Student: The target is a DUF2000 domain-containing protein from Paenibacillus durus: MKVAIVIDKELPIGFAANTAAVLGVSLGNLASEIIGPDVKDADERIHRGITSKSIPILGGTKEQLKIIREKLNGEEFADLIFVDFSQIAQKSLDYATYTHKLQQTPGEDIEYLGCALYGPEKKIKHLTGSIGLLR

The starting design is a 73-residue minibinder: SEEEENEILPDGATRKGRRINKKNKKEDMLEFRKQAKKIKDPEAREDFMYGAAQQLKAHYDEDFDDAMAFLSQ

Predicted starting complex, target first:
Amino acid sequence: MKVAIVIDKELPIGFAANTAAVLGVSLGNLASEIIGPDVKDADERIHRGITSKSIPILGGTKEQLKIIREKLNGEEFADLIFVDFSQIAQKSLDYATYTHKLQQTPGEDIEYLGCALYGPEKKIKHLTGSIGLLR
Amino acid sequence: SEEEENEILPDGATRKGRRINKKNKKEDMLEFRKQAKKIKDPEAREDFMYGAAQQLKAHYDEDFDDAMAFLSQ
């Protein structure tokens, strides 16, 4: 089982970081097995568990993100856990606005800024293997 | 042929995808090395190289120690 996060490589660093953080919050809830146990330091202080899995951050294009998201609708990838983050989500000031705008938008018109994936290594490589690291 | 280029291989990649992956790996490694050279503080440079090597390992299956050696060139 592998994790990958694809981010629109044209995003300014702050927006890219925010997109990755939002995706990570949702992914951690959907696949809590990713999170390791709490850890004590030498002073017996508790540090909350973080990811136990490597998370490569990939720099994709809007077109690559759209292709990935469309493939995720198919049965071939039905065993993947995924989260998307769209331009609509970024531009919405609250969840009610986000919900309403998304309900009015055909799937083919959605522009994605990021996608987080969790699943079998071969399927992650199929979807993301041709995408480079975010730099 | 196009059929051969789109064939899904045992690791889950297509032949085209595998070729692009190899190209991207070289480009990412070279760019990370370039970025590391711009960092003057040796401790900060080591920290950068460590993070970059972890990403190369995670995405490209690059050996961590080999990545560190490459980035220090």

Where do they meet?

Tutor: Mostly along the target's C-terminal stretch, from a helix bearing Lys125 and His126 into a loop running from Gly129 to Arg135, and at a neighboring segment, Ser54 to Leu58. The binder faces this site with an early loop and its second and third helices. Every structure and every effect on binding here is a computational prediction, not a measurement. Each design is compared with the baseline, the best one so far.

Student: What does Gly17Asp do, in the binder's second helix?

Tutor: Predicted affinity is about the same, so the baseline stays. Glycine grazes the target's Gly129 and Ser130, while aspartate grazes only Ser130. Elsewhere, the binder's Ile8 loses its contact with the target's His126.

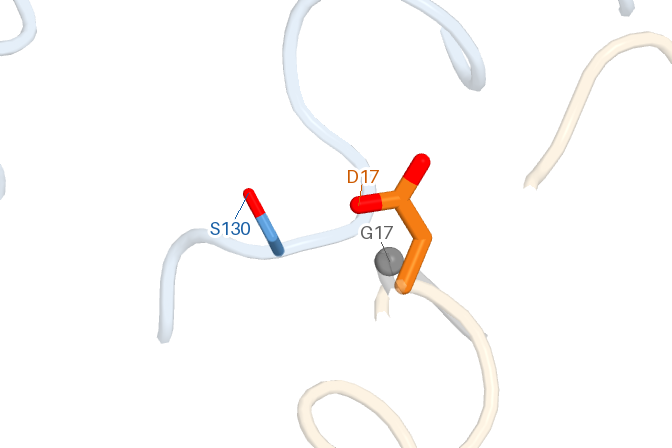
Gly17Asp beside target Ser130, with the old side chain in gray, the new one in orange and target residues in blue. Each close-up shows one of several predicted models, with close polar atoms joined by dashes; the discussion ignores those that don't recur across predictions.

Student: And Asp28Arg, further along that helix?

Tutor: It is strongly disfavored by the calculation. Asp28 lies against the target's Leu133, hydrogen-bonds to its backbone and forms a salt bridge with the target's Arg135. The arginine design cannot be placed reliably, so its contacts are unknown. Presumably losing the carboxylate removes both polar links, and a positive charge facing Arg135 may add repulsion.

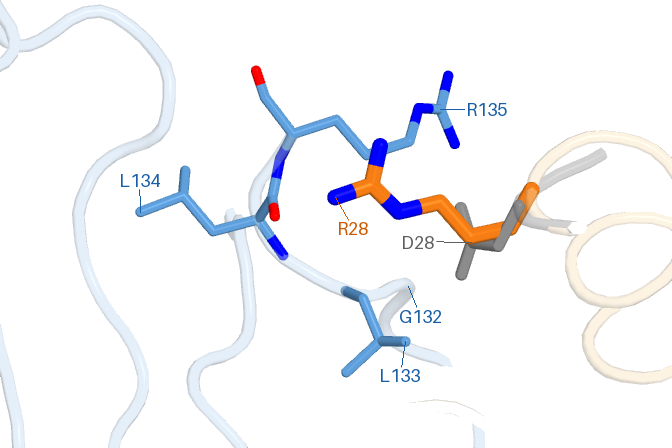
Asp28Arg laid onto the earlier design's pose, with target Gly132, Leu133, Leu134 and Arg135.

Student: What about Ala58Leu, in the third helix?

Tutor: That design is a much poorer predicted binder. Alanine's methyl group rests against the target's Pro56, and with leucine no dependable arrangement emerges. A likely reason is that the helix approaches too closely there to admit three more carbons.

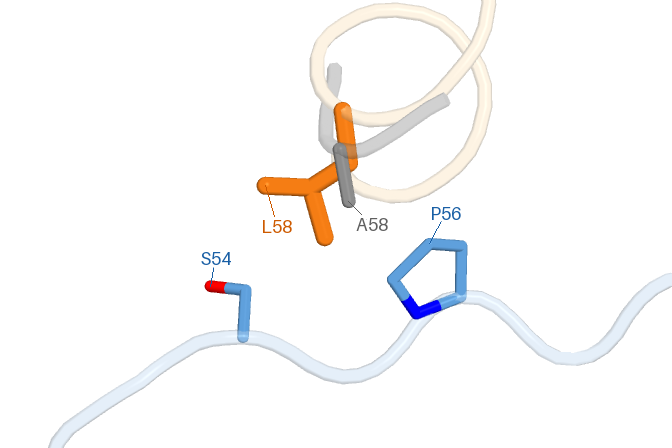
Ala58Leu with target Ser54 and Pro56.

Student: How does Ala58Val compare with the baseline?

Tutor: Predicted affinity is lower, though the drop is smaller than with leucine, and the binding mode is again uncertain. Both replacements are hydrophobic and larger than alanine, which suggests that space beside the target's Pro56 is the limit. Ala58 stays.

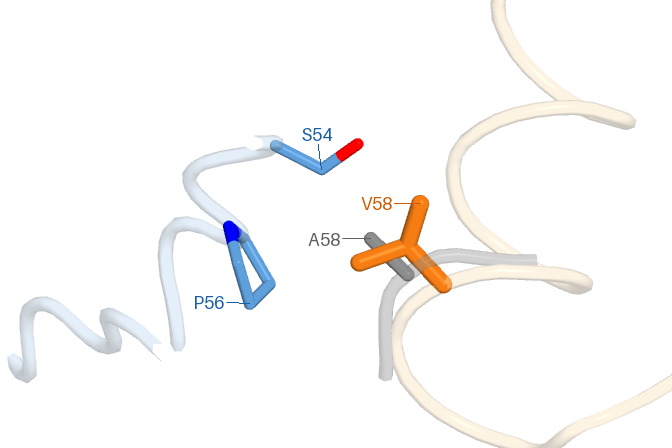
Ala58Val with target Ser54 and Pro56.

Student: What happens with Asn21Gln, in the second helix?

Tutor: The calculation has no real preference. Asparagine hydrogen-bonds to the backbone of the target's Gly129, and so does glutamine. The same amide on a side chain one carbon longer apparently does the same job, so the baseline is unchanged.

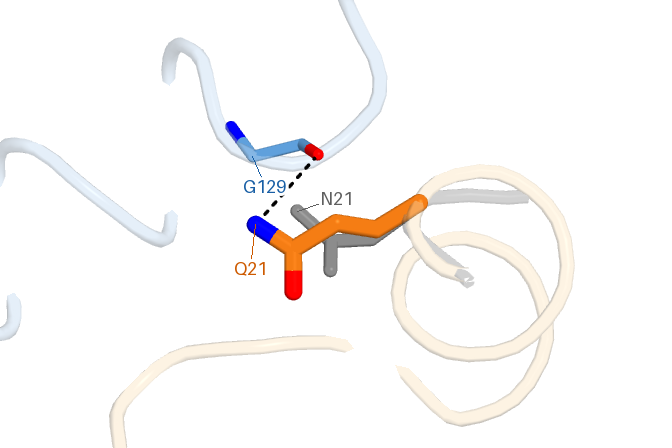
Asn21Gln with target Gly129.

Student: And Asn24Tyr, one turn along?

Tutor: This edit is disfavored by the calculation. Asn24 hydrogen-bonds to the backbone of the target's Ser130 and sits against Gly132. The tyrosine design has no trustworthy placement, but a bulky ring probably cannot reproduce what a compact amide does so near the target's main chain.

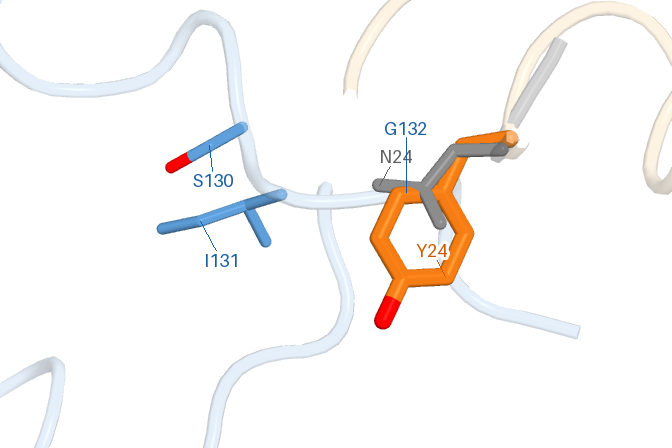
Asn24Tyr with target Ser130, Ile131 and Gly132.

Student: How does Gln55Glu fare, in the third helix?

Tutor: Predicted affinity hardly moves. Gln55 hydrogen-bonds to the backbone of the target's Ile55 and Ile57 and lies against Pro56 and Leu133. Glutamate, which lacks the amide's hydrogen-bond donor, keeps only a faint touch on Leu133. The contacts don't explain why that loss costs so little. The baseline keeps glutamine.

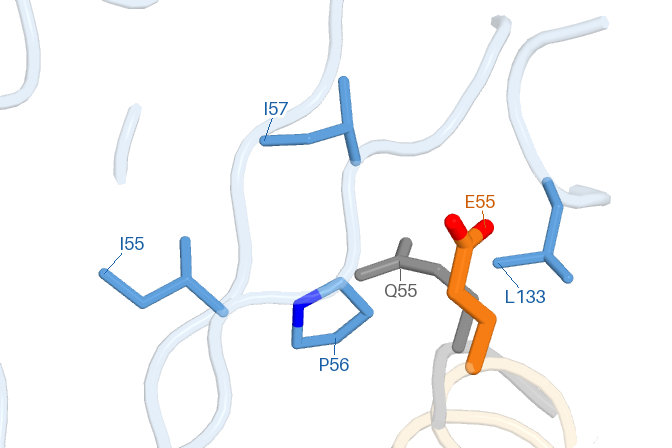
Gln55Glu with target Ile55, Pro56, Ile57 and Leu133.

Student: What about Glu43Lys, earlier in that helix?

Tutor: It gives a better predicted binder and becomes the baseline. Neither glutamate nor lysine makes a lasting contact with the target, so the interface offers no direct explanation. Reversing the charge might alter the binder's own helix or its overall electrostatics, but that is conjecture.

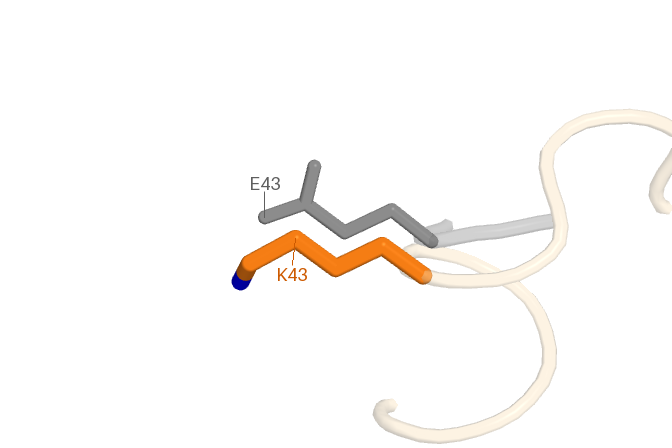
Glu43Lys, with no target residue close enough to be drawn.

Student: With Lys43 in place, what does Ala13Met do in the early loop?

Tutor: Predicted affinity is much higher, and Met13 joins the baseline. Alanine has no consistent contact with the target, whereas methionine lies against the target's Lys125 and Gly129. Lysine has a hydrocarbon stem beneath its charged tip, and glycine leaves the backbone exposed. A long, flexible, nonpolar side chain plausibly covers both, using surface that alanine cannot reach.

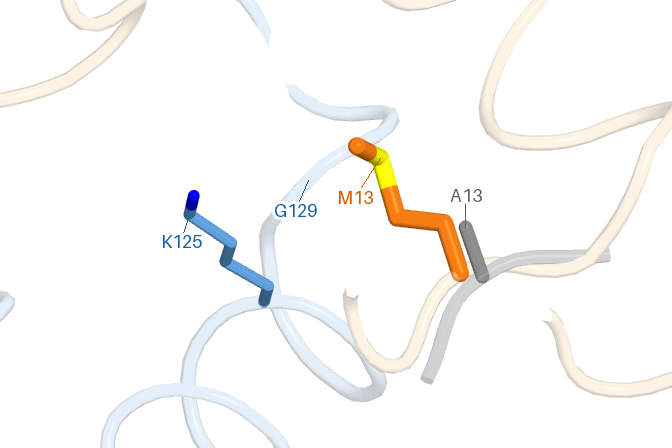
Ala13Met with target Lys125 and Gly129.

Student: And Glu27Leu, in the second helix?

Tutor: It is neither favored nor disfavored by the calculation. Glu27 only brushes the target's Arg135, and leucine makes no regular contact at all. The negative charge seems to contribute little here, despite the arginine nearby. The baseline keeps glutamate.

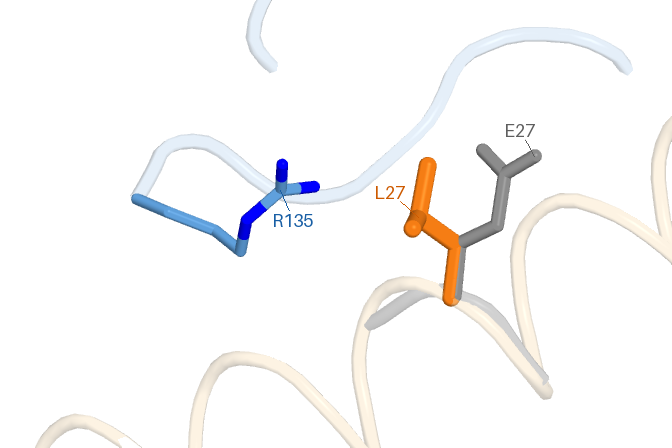
Glu27Leu with target Arg135.

Student: What about Glu27Phe?

Tutor: Predicted affinity is far lower. Phenylalanine does settle against the target's Arg135, more fully than glutamate, but the binder's Phe32 loses its own contact with that arginine. Since leucine is tolerated, losing the charge is an unlikely cause. The ring may instead draw Arg135 away from an arrangement that suits the rest of the helix.

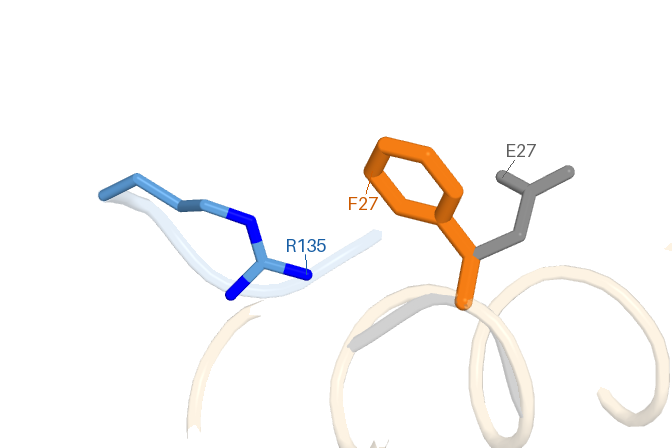
Glu27Phe with target Arg135.

Student: How does Ile8Val do, in the early loop?

Tutor: It is a comparable predicted binder and is not carried forward. Isoleucine rests against the target's His126, while valine, one carbon smaller, just reaches it. Elsewhere, the binder's Asp61 gains a salt bridge with the target's Lys2. The two changes may offset each other, or both may be minor.

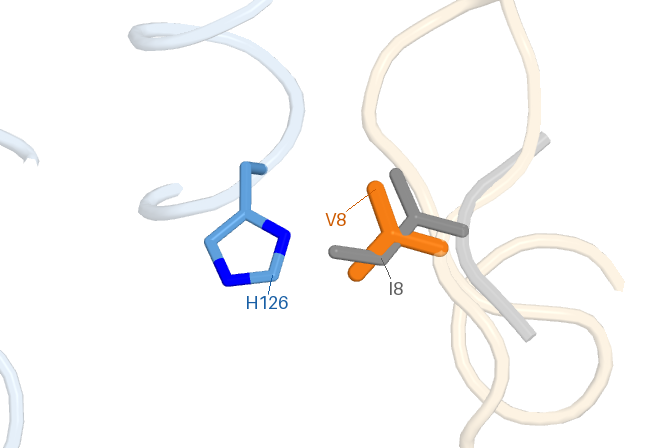
Ile8Val with target His126.

Student: And Ile20Gln, in the second helix?

Tutor: Predicted affinity stays level, and so Ile20 remains. Both side chains lie against the target's Ser130. Serine is small and polar, so this contact probably has no special need for a hydrophobic partner.

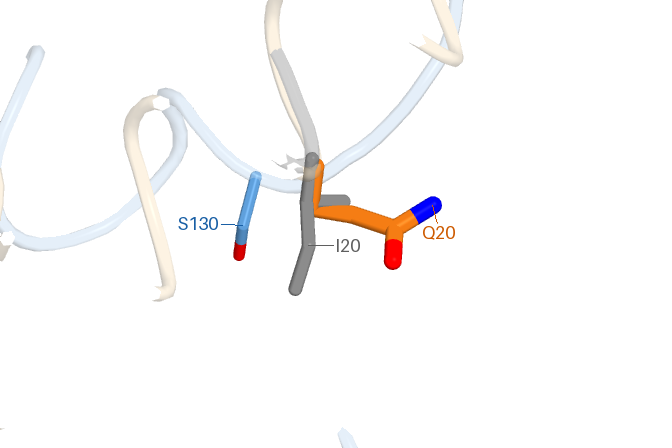
Ile20Gln with target Ser130.

Student: What does Glu27Met do?

Tutor: The calculation rates it about equal to the baseline, which stands. Methionine skims the target's Arg135, much as glutamate does. Glutamate, leucine and methionine all engage that arginine little or not at all, and all fare alike. This fits the idea that phenylalanine's trouble comes from pressing a ring against it.

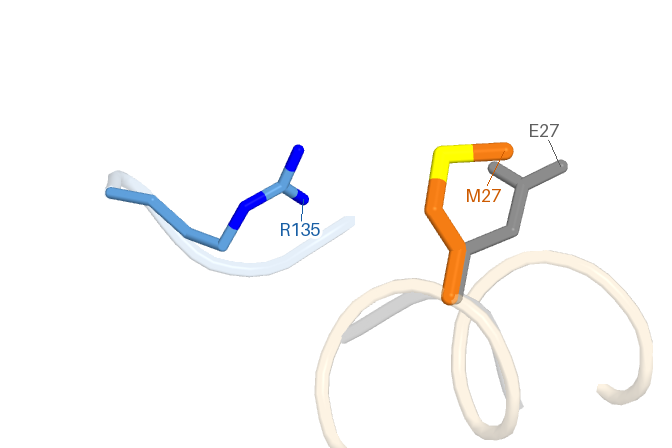
Glu27Met with target Arg135.

Student: What about Met13Ile?

Tutor: That makes a poorer predicted binder, so Met13 stays. Isoleucine keeps the contact with the target's Gly129 but loses the one with Lys125. It is hydrophobic too, but shorter and branched near the backbone. Neither alanine nor isoleucine engages Lys125, which suggests that reach is methionine's advantage.

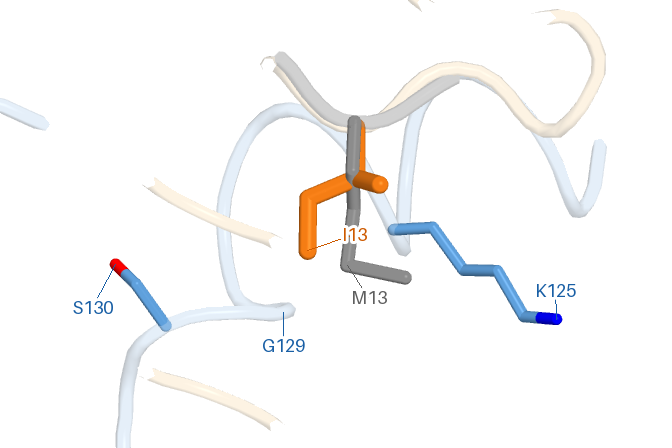
Met13Ile with target Lys125, Gly129 and Ser130.

Student: And Ser72Gly, in the fourth helix?

Tutor: There is no appreciable change in predicted affinity. Neither residue has a persistent contact with the target. Glycine tends to loosen helices, but one position from the binder's end that probably matters little. Serine is retained.

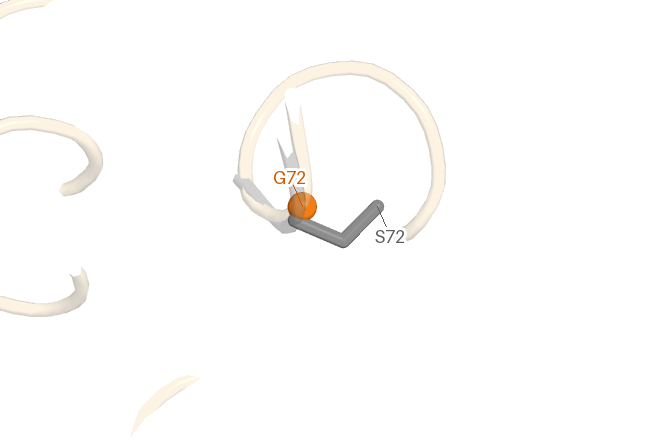
Ser72Gly, with no target residue close enough to be drawn.

Student: How does Ile8Leu fare?

Tutor: It comes out as a similar predicted binder, leaving the baseline as it is. Leucine sits against the target's His126 as isoleucine does, although the hydrogen bond from the backbone of the binder's Gly12 to that histidine disappears. With valine also tolerated, position 8 seems undemanding about the shape of its aliphatic side chain.

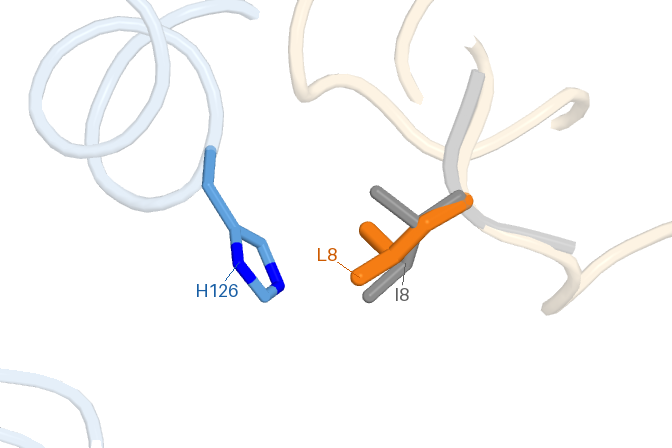
Ile8Leu with target His126.

Student: What happens with Asp28Pro?

Tutor: The calculation disfavors it heavily, and no convincing complex emerges. Proline cannot supply aspartate's hydrogen bond to the target's Leu133 backbone or its salt bridge with Arg135, and it may also kink the helix. Arginine and proline are very different, yet both remove the carboxylate. That points to its importance, though each brings a possible problem of its own.

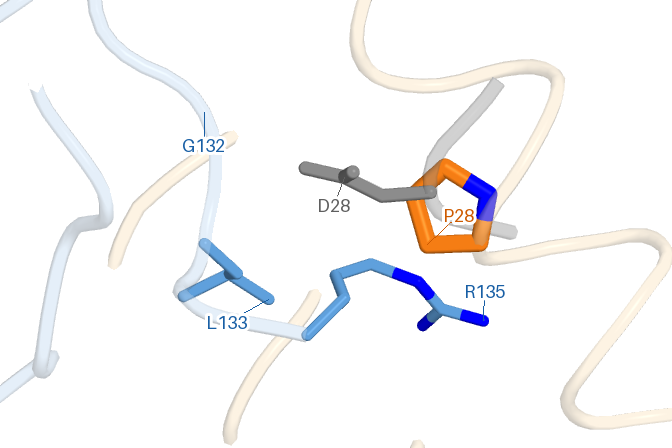
Asp28Pro with target Gly132, Leu133 and Arg135.

Student: What does Gly17Asp do on the present baseline, with Met13 and Lys43?

Tutor: Predicted affinity is higher, and this design becomes the baseline. Glycine only grazes the target's Ser130, whereas aspartate now rests against it. In the starting design, the same edit gave just a light touch, cost the binder's Ile8 its contact with the target's His126, and made no real difference. Here that contact survives. Perhaps Met13 steadies the region, but the two backgrounds also differ at position 43, so neither residue can be singled out.

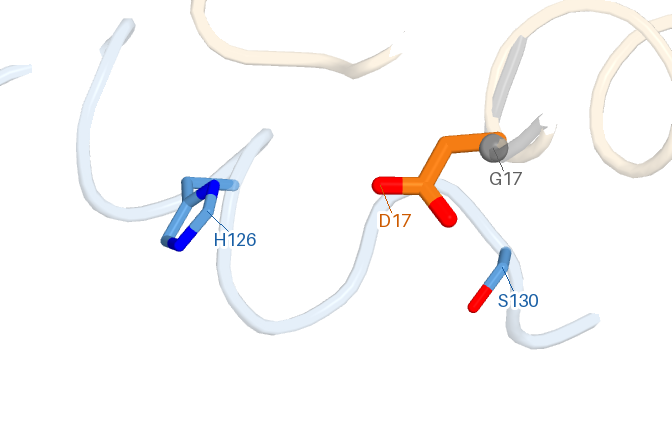
Gly17Asp with target His126 and Ser130.

Student: Which design is best overall?

Tutor: The one carrying Glu43Lys, Ala13Met and Gly17Asp. It is a far better predicted binder than the starting design, and its interface is modelled with confidence.

Its sequence is: SEEEENEILPDGMTRKDRRINKKNKKEDMLEFRKQAKKIKDPKAREDFMYGAAQQLKAHYDEDFDDAMAFLSQ

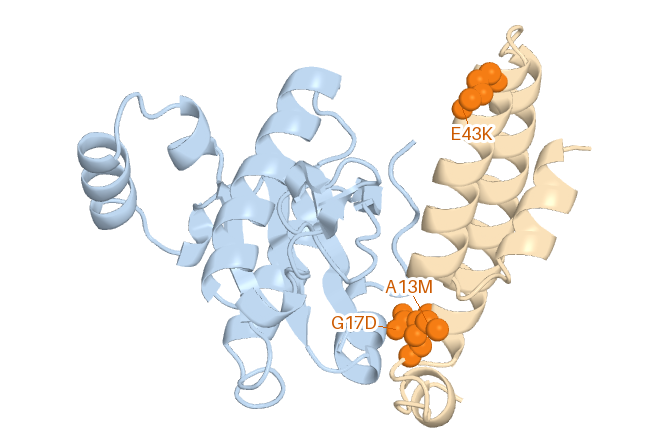
The whole final complex, with the target in pale blue, the binder in pale orange and the side chains that differ from the start as orange spheres.

Student: So what does this target want from a binder?

Tutor: The predictions favor polar side chains that follow the exposed backbone of its C-terminal loop. On the binder, that means an amide at 21, asparagine or glutamine, for the target's Gly129, asparagine at 24 for Ser130, and aspartate at 28 for Leu133 and Arg135.

The binder's Phe32, Leu56, His59 and Tyr60 gather around the target's Leu133. His59 also hydrogen-bonds to the target's Ile131 backbone, and the binder's Asp61 pairs with the target's Lys125. None of these binder residues is edited here, so their individual worth is unknown. Gln55 ties the binder to the target's Ile55 and Ile57, though glutamate does about as well.

The calculation also favors a long, flexible, nonpolar side chain at binder position 13, spanning the target's Lys125 and Gly129, and a small alanine at 58 against the target's Pro56. Lysine at 43 is favored for reasons the contacts don't reveal, and aspartate at 17, beside the target's Ser130, is favored with Met13 and Lys43 present. Binder positions 8, 20 and 72 tolerate the replacements tried.

The predictions argue against enlarging the binder's Ala58, shortening Met13, replacing Asp28 with arginine or proline, and putting an aromatic ring at 24 or 27.